A lysine reaches out from one strand of the target to hydrogen-bond with the binder's backbone, amid a sheet of mixed hydrophobic and charged side chains. The target is a DUF4440 domain-containing protein from Bursaphelenchus, possibly just one domain of it, and the binder is a 69-residue minibinder that meets it with two helices. All structures and binding changes here are computed predictions, not observations.

Target sequence: MGFSTEEVEKLLQIVEKRQDHGFENKDLDEIASTYAENAVLIHKDNSVVRGNKAIADSFAAFFGVKFEVEKNAAYDINKGEYLMRKGRFRLPGKEWFNFMQLHEKQLNGEYLIIHDEFEFKQ

Starting binder, the first incumbent: MKTYAERLAEAVLEAFRRPGPGASKEARLERVVRFAVAEGDEEVLRAFLNALPPDEREYVLREYRRRTR

Co-folded model of the target and the binder:
């Protein structure tokens, strides 16, 4: 008995809007707050960034960059213990990259990203 | 009671089975290896290995060892 797509989208929009606000205001602490403390980010070259602050710091170079983003799928896992967001993004006119962000429900009921990954052709 | 590592591994495996990035068997196993290497936690690796059928377990362990050497 999982969540409906509508419910998952509403839950994801909370953390996604906070992240968008952080990027709009160049607020690294707000961006970091959307990741769990021990989150990991895997880049397309298999390099790994560990920790919410380090992940947020890694995004500073992209402030002001306008990505095209398509959010393709959203679903819960284990009755809302986790939420998955799959999608794709690109710089305008450039190739699309798939991404996926796995969110974990925190003790306070908030969902934070624990695993962020740029998908690469398989 | 399942440990955190066991719950995480099961959730990740379920996520990779669903359509989209990581859905094919080959892509799924590559993602499992990448995830386990990135986590750097032997309990997480063990949880993946225990949840996979024997042939997939052997592949993931071999690739994990190769990449963490």
């Amino acid at each position: 008995m999982g969540f409906s797509t509508e419910e998952v989208e509403k839950l994801l929009q909370i953390v996604e809007k906070r992240q968008d606000h952080g990027f709009e205001n160049k607020d690294l602490d707000e961006i970091a707050s959307t990741y769990a403390e021990n989150a990991v980010l895997i880049h397309k070259d298999n390099s790994v960034v560990r920790g919410n602050k380090a992940i947020a710091d890694s995004f500073a170079a992209f402030f002001g960059v306008k990505f095209e983003v398509e959010k393709n799928a959203a679903y819960d896992i284990n009755k809302g213990e986790y939420l998955m967001r799959k999608g794709r993004f690109r710089l305008p006119g450039k190739e699309w990259f798939n991404f996926m962000q796995l969110h974990e429900k925190q003790l306070n009921g908030e969902y934070l990203i624990i695993h962020d990954e740029f998908e690469f052709k398989q | 009671m399942k440990t955190y590592a066991e719950r995480l591994a099961e959730a990740v495996l379920e996520a990779f089975r669903r359509p989209g990035p990581g859905a094919s068997k080959e892509a799924r196993l590559e993602r499992v290896v990448r995830f386990a290497v990135a986590e750097g936690d032997e309990e997480v690796l063990r949880a993946f290995l225990n949840a996979l059928p024997p042939d997939e377990r052997e592949y993931v362990l071999r690739e994990y060892r190769r990449r963490t050497r």

Every mutation is made in the binder, and each mutant is built from and compared with the incumbent, the best design so far.

Arg7, on the binder's first helix, forms a salt bridge with target Glu81. What does R7V do?

Result: Predicted affinity falls, and no reliable bound structure emerges. Valine is short and uncharged, so losing the salt bridge is the likely cause.

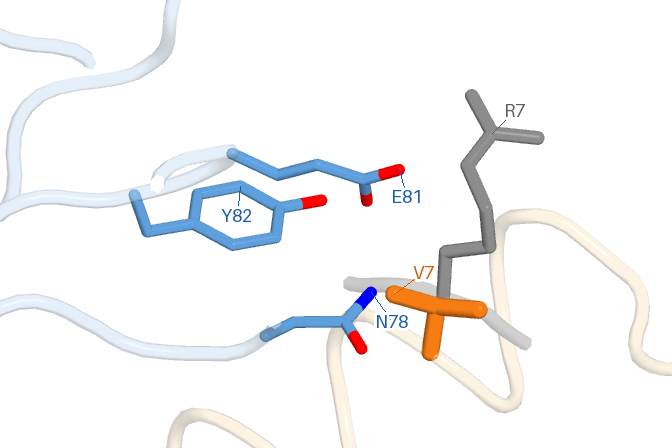
R7V near target Asn78, Glu81 and Tyr82, with the old side chain gray, the new one orange and target residues blue. These views use one predicted model apiece and draw its polar contacts as dashes; the text follows the consensus of the predictions, so the two can differ.

On the second helix, Arg34 touches target Ile42, hydrogen-bonds to Asn46 and the His43 backbone, and pairs with Glu117. Binder loop residue Gly40 grazes target Arg50. How does R34M+G40A fare?

Result: The pair is predicted to be harmful, leaving the binder's placement uncertain. Methionine cannot replace arginine's polar bonds, though stiffening the loop could also matter.

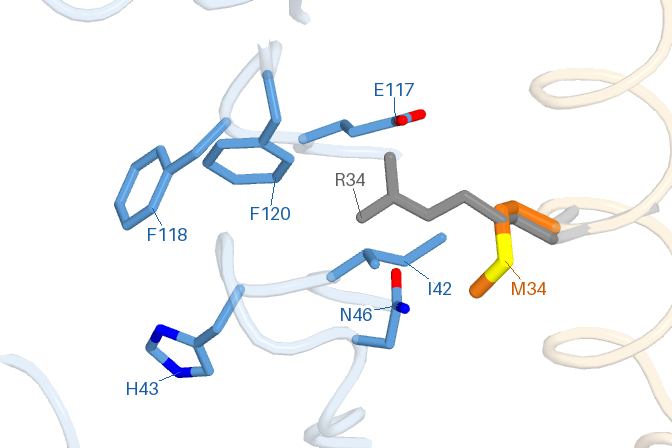
R34M overlaid on the earlier pose, near target Ile42, Asn46 and Glu117.

Ala11, on the first helix, rests against target Tyr82. What follows from A11W?

Result: Predicted affinity falls, with no dependable pose. Tryptophan may need more room than this spot offers.

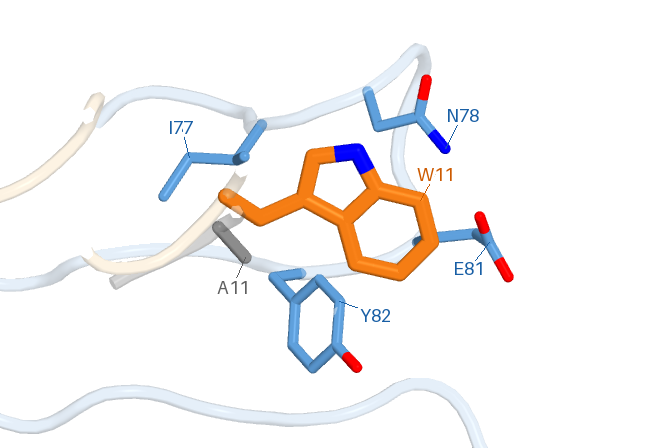
A11W beside target Ile77 and Tyr82.

Loop residue Pro21 touches target Lys86 and Asn98, and its backbone hydrogen-bonds to that lysine. What about P21Q?

Result: The mutation is predicted to be harmless but no real gain, so the incumbent stays. Gln21 keeps target Asn98 and loses Lys86, while binder Glu14 slips off target Ile77. Those contacts appear dispensable here.

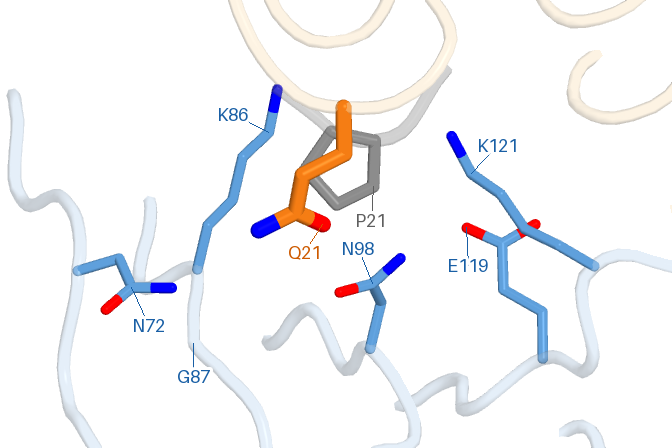
P21Q with target Lys86 and Asn98.

Suppose Arg7, the partner of target Glu81, becomes aromatic. How does R7Y compare?

Result: Predicted affinity falls, and the complex cannot be modelled confidently. Tyrosine can hydrogen-bond, but probably misses arginine's positive charge.

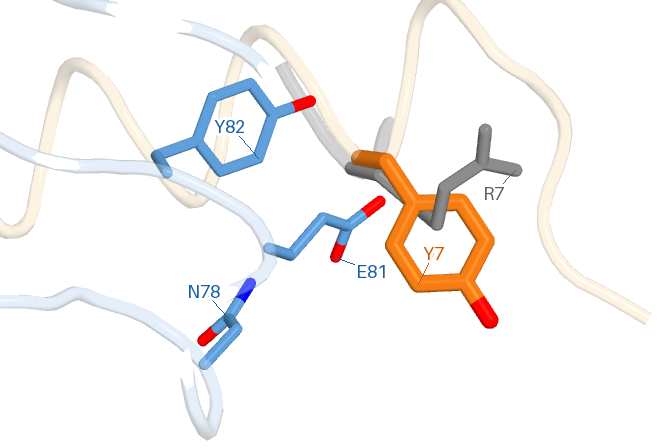
R7Y overlaid on the earlier pose, near target Glu81 and Tyr82.

A11Q puts a polar side chain where alanine meets target Tyr82. What happens?

Result: It is predicted to be harmful, and no clear pose forms. Since glutamine and tryptophan differ chemically yet both lose, size is the likelier problem.

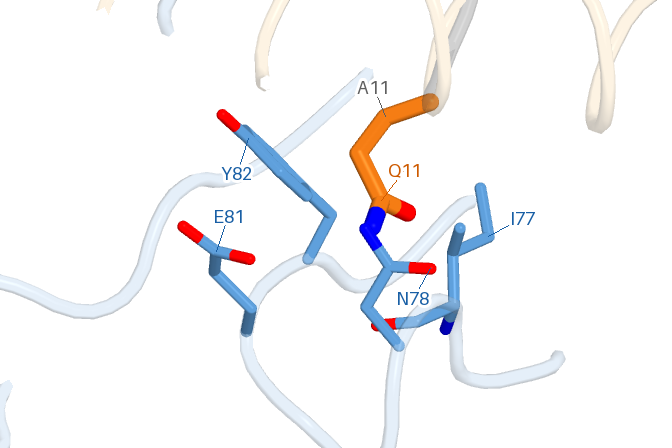
A11Q overlaid on the earlier pose, near target Ile77 and Tyr82.

What if the arginine bridging to target Glu81 becomes small and polar, as in R7S?

Result: Predicted affinity falls, without a trustworthy pose. Hydrophobic, aromatic and polar replacements all remove the charge, which suggests that the salt bridge matters.

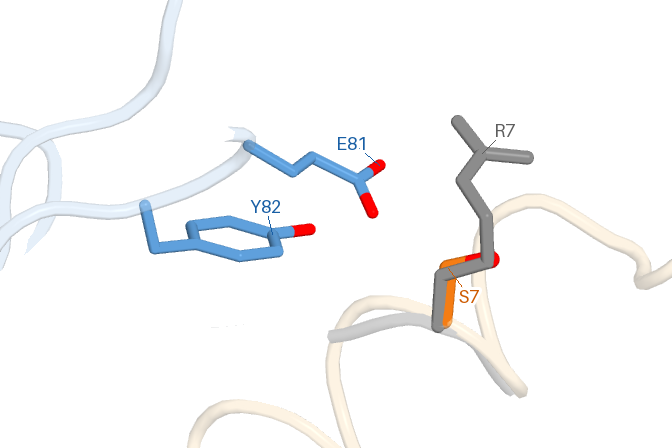
R7S overlaid on the earlier pose, near target Glu81 and Tyr82.

Glu14, on the first helix, lies against hydrophobic target Ile77. What is the effect of E14M?

Result: The mutation is predicted to be harmful, and the binding mode is unresolved. The contacts do not explain this, since methionine should suit an isoleucine neighbor.

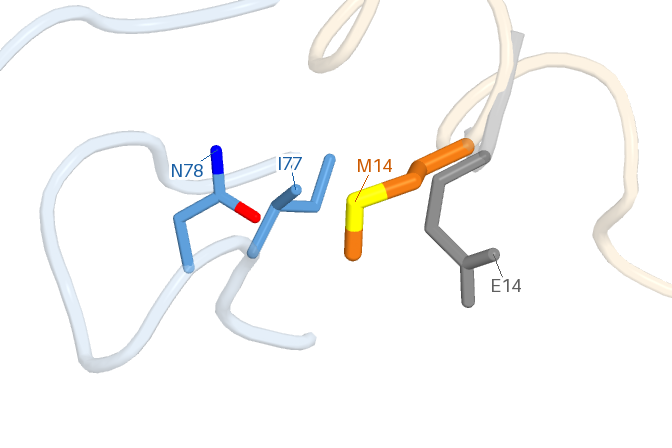
E14M overlaid on the earlier pose, near target Ile77 and Asn78.

Arg31 and Arg34 both pair with target Glu117. The former also touches target Met100, and the latter Ile42, His43 and Asn46. How does R31K+R34G do?

Result: Predicted affinity falls, with no settled pose. Lysine keeps its charge, whereas glycine removes a side chain and tends to loosen helices. R34G is therefore the likelier culprit, though it is not isolated.

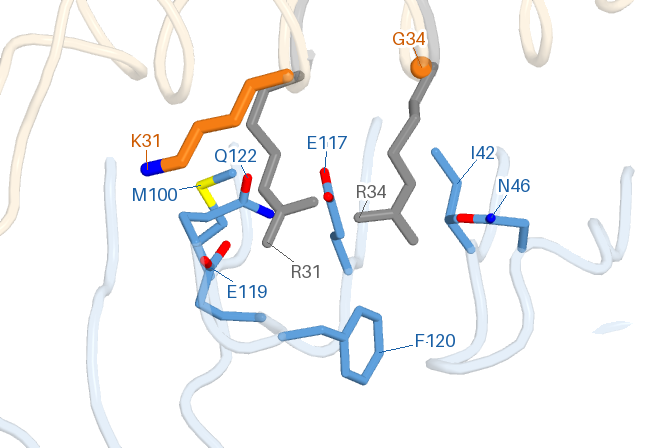
R31K+R34G overlaid on the earlier pose, near target Ile42, Asn46, Met100 and Glu117.

Ala15 bonds through its backbone to target Tyr75 and Lys86, and binder Phe16 touches target Met100. Binder Arg18 contacts target Tyr75, Asp76 and Lys86, while the backbone of binder Glu39 bonds to target Arg50. What comes of A15F+F16Y+R18H+E39R?

Result: Predicted affinity rises sharply, and this mutant becomes the incumbent. On the first helix, Phe15 settles against target Met84, Met100, Gln101 and Leu102. Binder Tyr16 keeps target Met100, lies against Glu117 and hydrogen-bonds to His115 and Glu117. On the second helix, Arg39 touches target Val40 and bonds to the backbones of Asn38 and Ile114. Binder His18 has no lasting contact, Pro21 loses target Asn98, and Arg34 loses its salt bridge. Covering a hydrophobic patch and adding hydrogen bonds plausibly outweigh these losses, but no single mutation can take the credit.

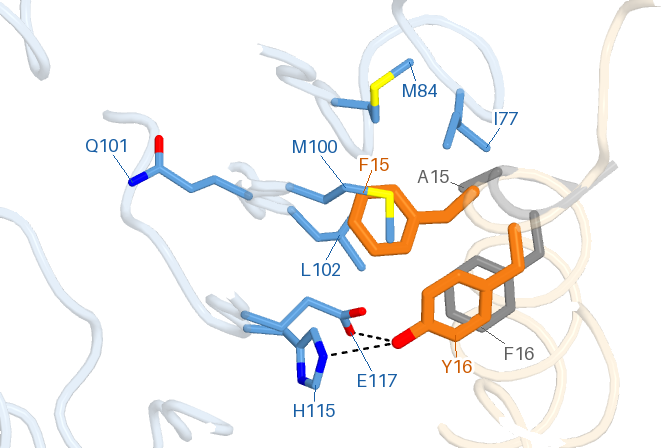
A15F+F16Y among target Met84, Met100, Leu102, His115 and Glu117.

Leu8, on the first helix, leans on target Tyr82, and Phe35, on the second, on target His115. What does L8V+F35L do?

Result: Predicted affinity falls steeply, and no reliable complex appears. Both side chains shrink, perhaps leaving gaps in the packing.

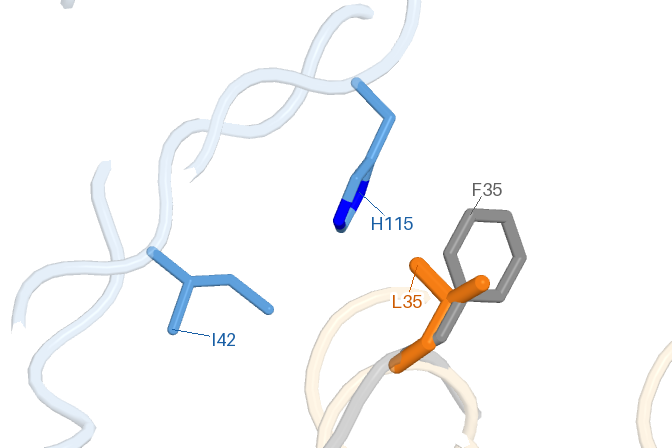
F35L overlaid on the earlier pose, near target Ile42 and His115.

With Leu8 against target Tyr82, and binder Arg39 meeting target Asn38, Val40 and Ile114, how does L8A+R39K fare?

Result: The pair is predicted to be very harmful, with the pose in doubt. Alanine offers less packing surface, and lysine may fail to span the backbone groups that arginine's forked tip reaches.

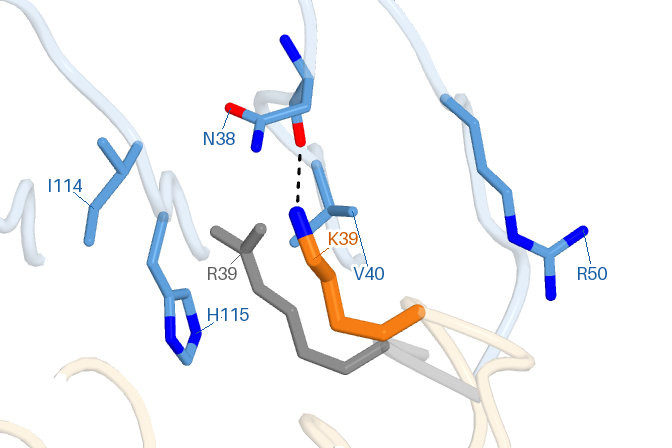
R39K with target Asn38, Val40 and Ile114.

L8F+R39E enlarges the residue on target Tyr82 and restores glutamate where arginine bonds to target Asn38 and Ile114. Which way does the prediction move?

Result: Predicted affinity falls a long way, with no convincing pose. Glutamate cannot donate hydrogen bonds to backbone carbonyls, although crowding by phenylalanine may contribute.

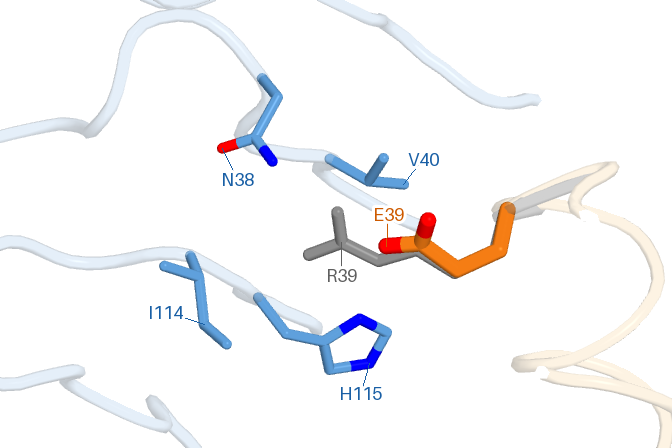
R39E overlaid on the earlier pose, near target Asn38, Val40 and Ile114.

Phe15 covers the patch around target Met84, Met100 and Leu102, and binder Arg34 now touches and bonds to target Asn46. What about F15Q+R34G?

Result: This mutant is predicted to be very harmful. Gln15 retains only target Met84 from the patch and makes a backbone bond to Lys86, while binder Gly34 just brushes target Ile42. Binder Ala11 gains target Ile77, but Tyr16 loses target Met100 and its bonds to His115 and Glu117. Removing the ring may unsettle its neighbor, with glycine possibly adding to the damage.

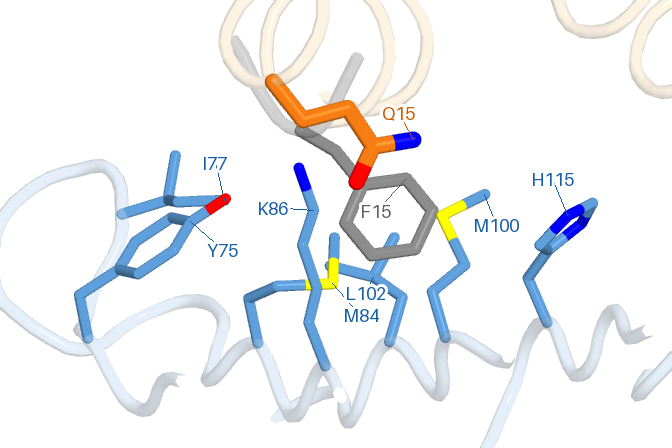
F15Q among target Met84, Lys86, Met100 and Leu102.

In the binder, Arg7 pairs with target Glu81, Phe15 covers the hydrophobic patch, Arg17 has no stable partner, and Phe35 meets target His115. What happens with R7K+F15K+R17A+F35Y?

Result: Predicted affinity falls heavily, and the binder cannot be placed with confidence. A charge on the hydrophobic patch is a plausible cause, though the other mutations cloud the picture.

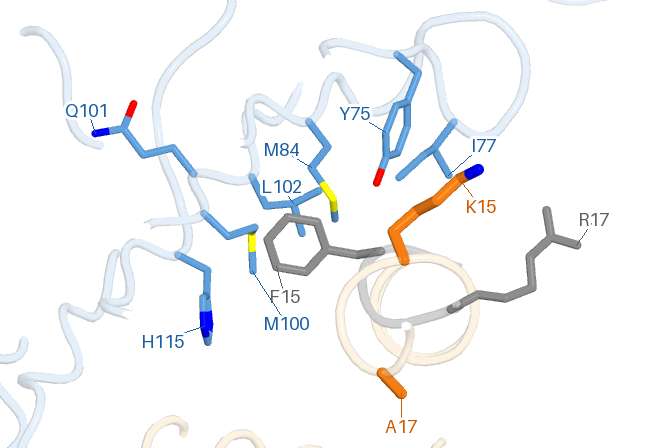
F15K+R17A with target Met84, Met100 and Leu102.

Binder Leu8, Phe15 and Phe35 touch target Tyr82, the patch and His115, respectively. Binder Ala38 sits on target Ile42 and Val48, its backbone bonded to Arg50. How does L8Q+F15W+F35A+A38F compare?

Result: The combination is predicted to be very harmful and yields no firm pose. It may overfill positions 15 and 38 while stripping hydrophobic packing from 8 and 35.

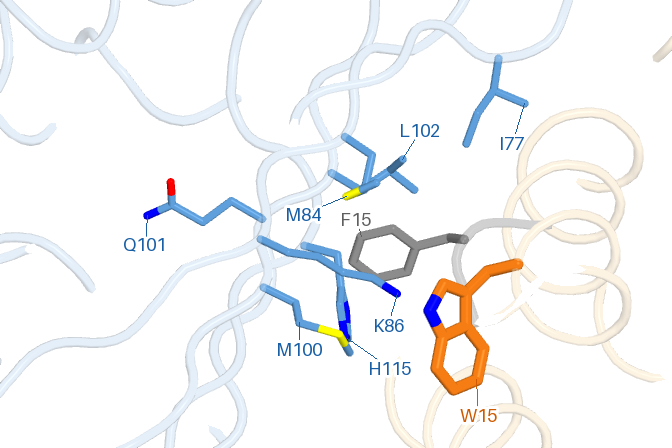
F15W overlaid on the earlier pose, near target Met84, Met100 and Leu102.

Pro19, at the end of the first helix, makes no consistent target contact in the incumbent. What does P19G do?

Result: Predicted affinity rises, making this the incumbent. Gly19 lightly touches target Lys86 and Met100, and binder Phe15 now also reaches target His115. Replacing rigid proline may let the helix end relax and the ring seat more fully.

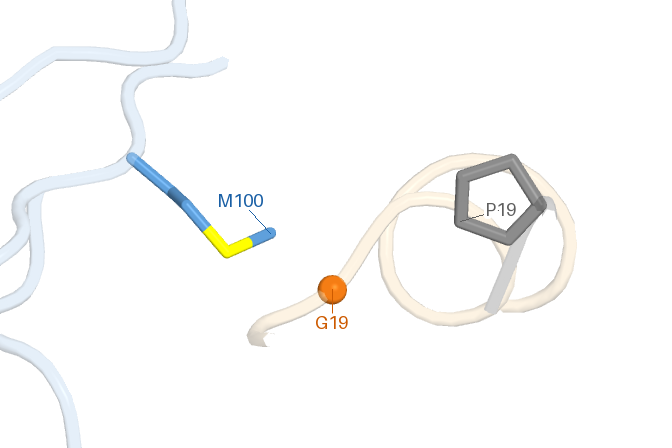
P19G near target Met100, with the old binder overlaid on the new pose.

Arg7 still pairs with target Glu81, and binder Phe15 spans target Met84, Met100, Gln101, Leu102 and His115. What follows from R7K+F15N?

Result: Predicted affinity falls sharply. Lys7 keeps the salt bridge, while Asn15 bonds to target Tyr75 and Lys86 but retains only Met84 from the patch. Binder Tyr16 loses its bond to target His115 and its packing against Glu117, and binder His18 leaves target Met84. New contacts from binder Tyr4 to target Asn38 and binder Arg39 to target Val40 do not compensate. With the salt bridge intact, the missing ring is the likelier cause.

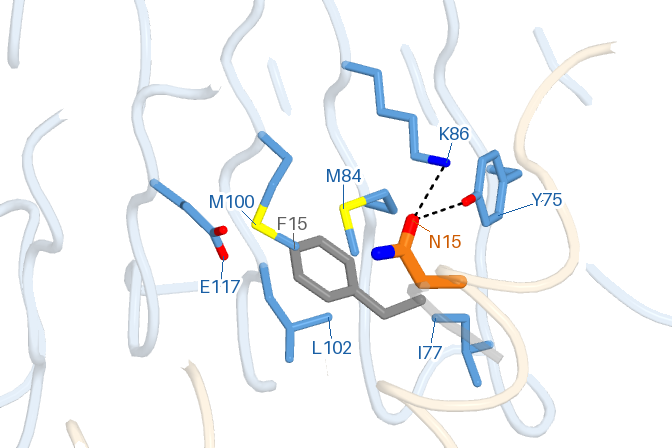
F15N among target Tyr75, Met84, Lys86 and Met100.

Leu8 rests on target Tyr82, and binder loop residue Gly20 skims target Glu119. How does L8M+G20L fare?

Result: The pair is predicted to be helpful and is carried forward. Met8 only grazes target Tyr82 and Ile114, and binder Leu20 finds no steady partner. Binder Tyr4 gains a hydrogen bond to target Asn38, while Tyr16 loses its bond to target His115. These shifts do not clearly explain the gain or show which mutation supplies it.

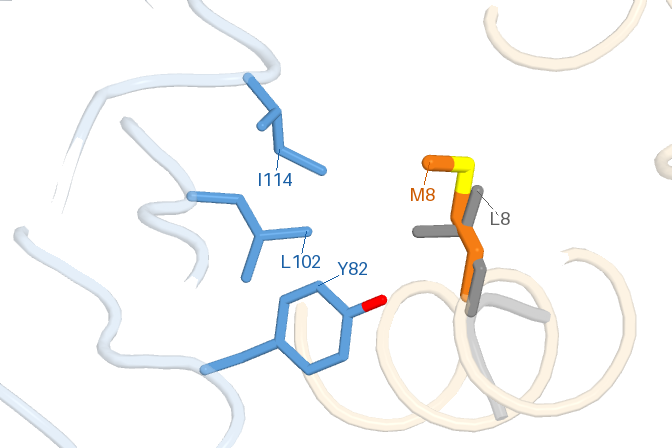
L8M with target Tyr82, Leu102 and Ile114.

This last mutant is the best design overall. It carries L8M+A15F+F16Y+R18H+P19G+G20L+E39R, with a confidently modelled interface and predicted affinity far above that of the start.

Final binder: MKTYAERMAEAVLEFYRHGLPGASKEARLERVVRFAVARGDEEVLRAFLNALPPDEREYVLREYRRRTR

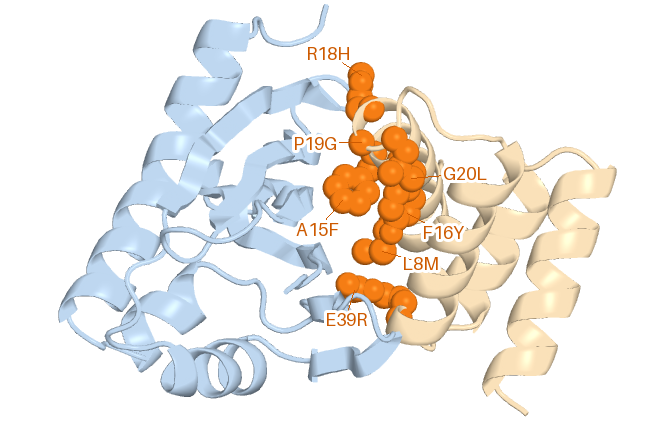
The whole final complex, with the target pale blue, the binder pale orange and side chains that differ from the start as orange spheres.

Against this target, the predictions favor a hydrophobic center with polar anchors around it. At the center, they favor phenylalanine at binder position 15, over target Met84, Met100 and Leu102, and tyrosine at 16, which touches target Met100 and hydrogen-bonds to Glu117. Around it, they favor positive charge at binder position 7 for target Glu81, arginines at 31 and 34 for target Glu117, and arginine at 39 for the backbones of target Asn38 and Ile114. Binder Tyr4 adds bonds to target Asn38 and Glu104, Phe35 covers target His115, and small alanines fit at 11 and 38. Glycine is preferred to proline at 19, and methionine at 8 does well alongside leucine at 20.

The predictions argue against neutral residues at binder position 7, larger ones at 11 and methionine at 14. Less certainly, because the evidence comes from combined mutations, they also argue against removing Arg34, Phe35 or Arg39 from the binder, or putting a polar, charged or oversized side chain at 15.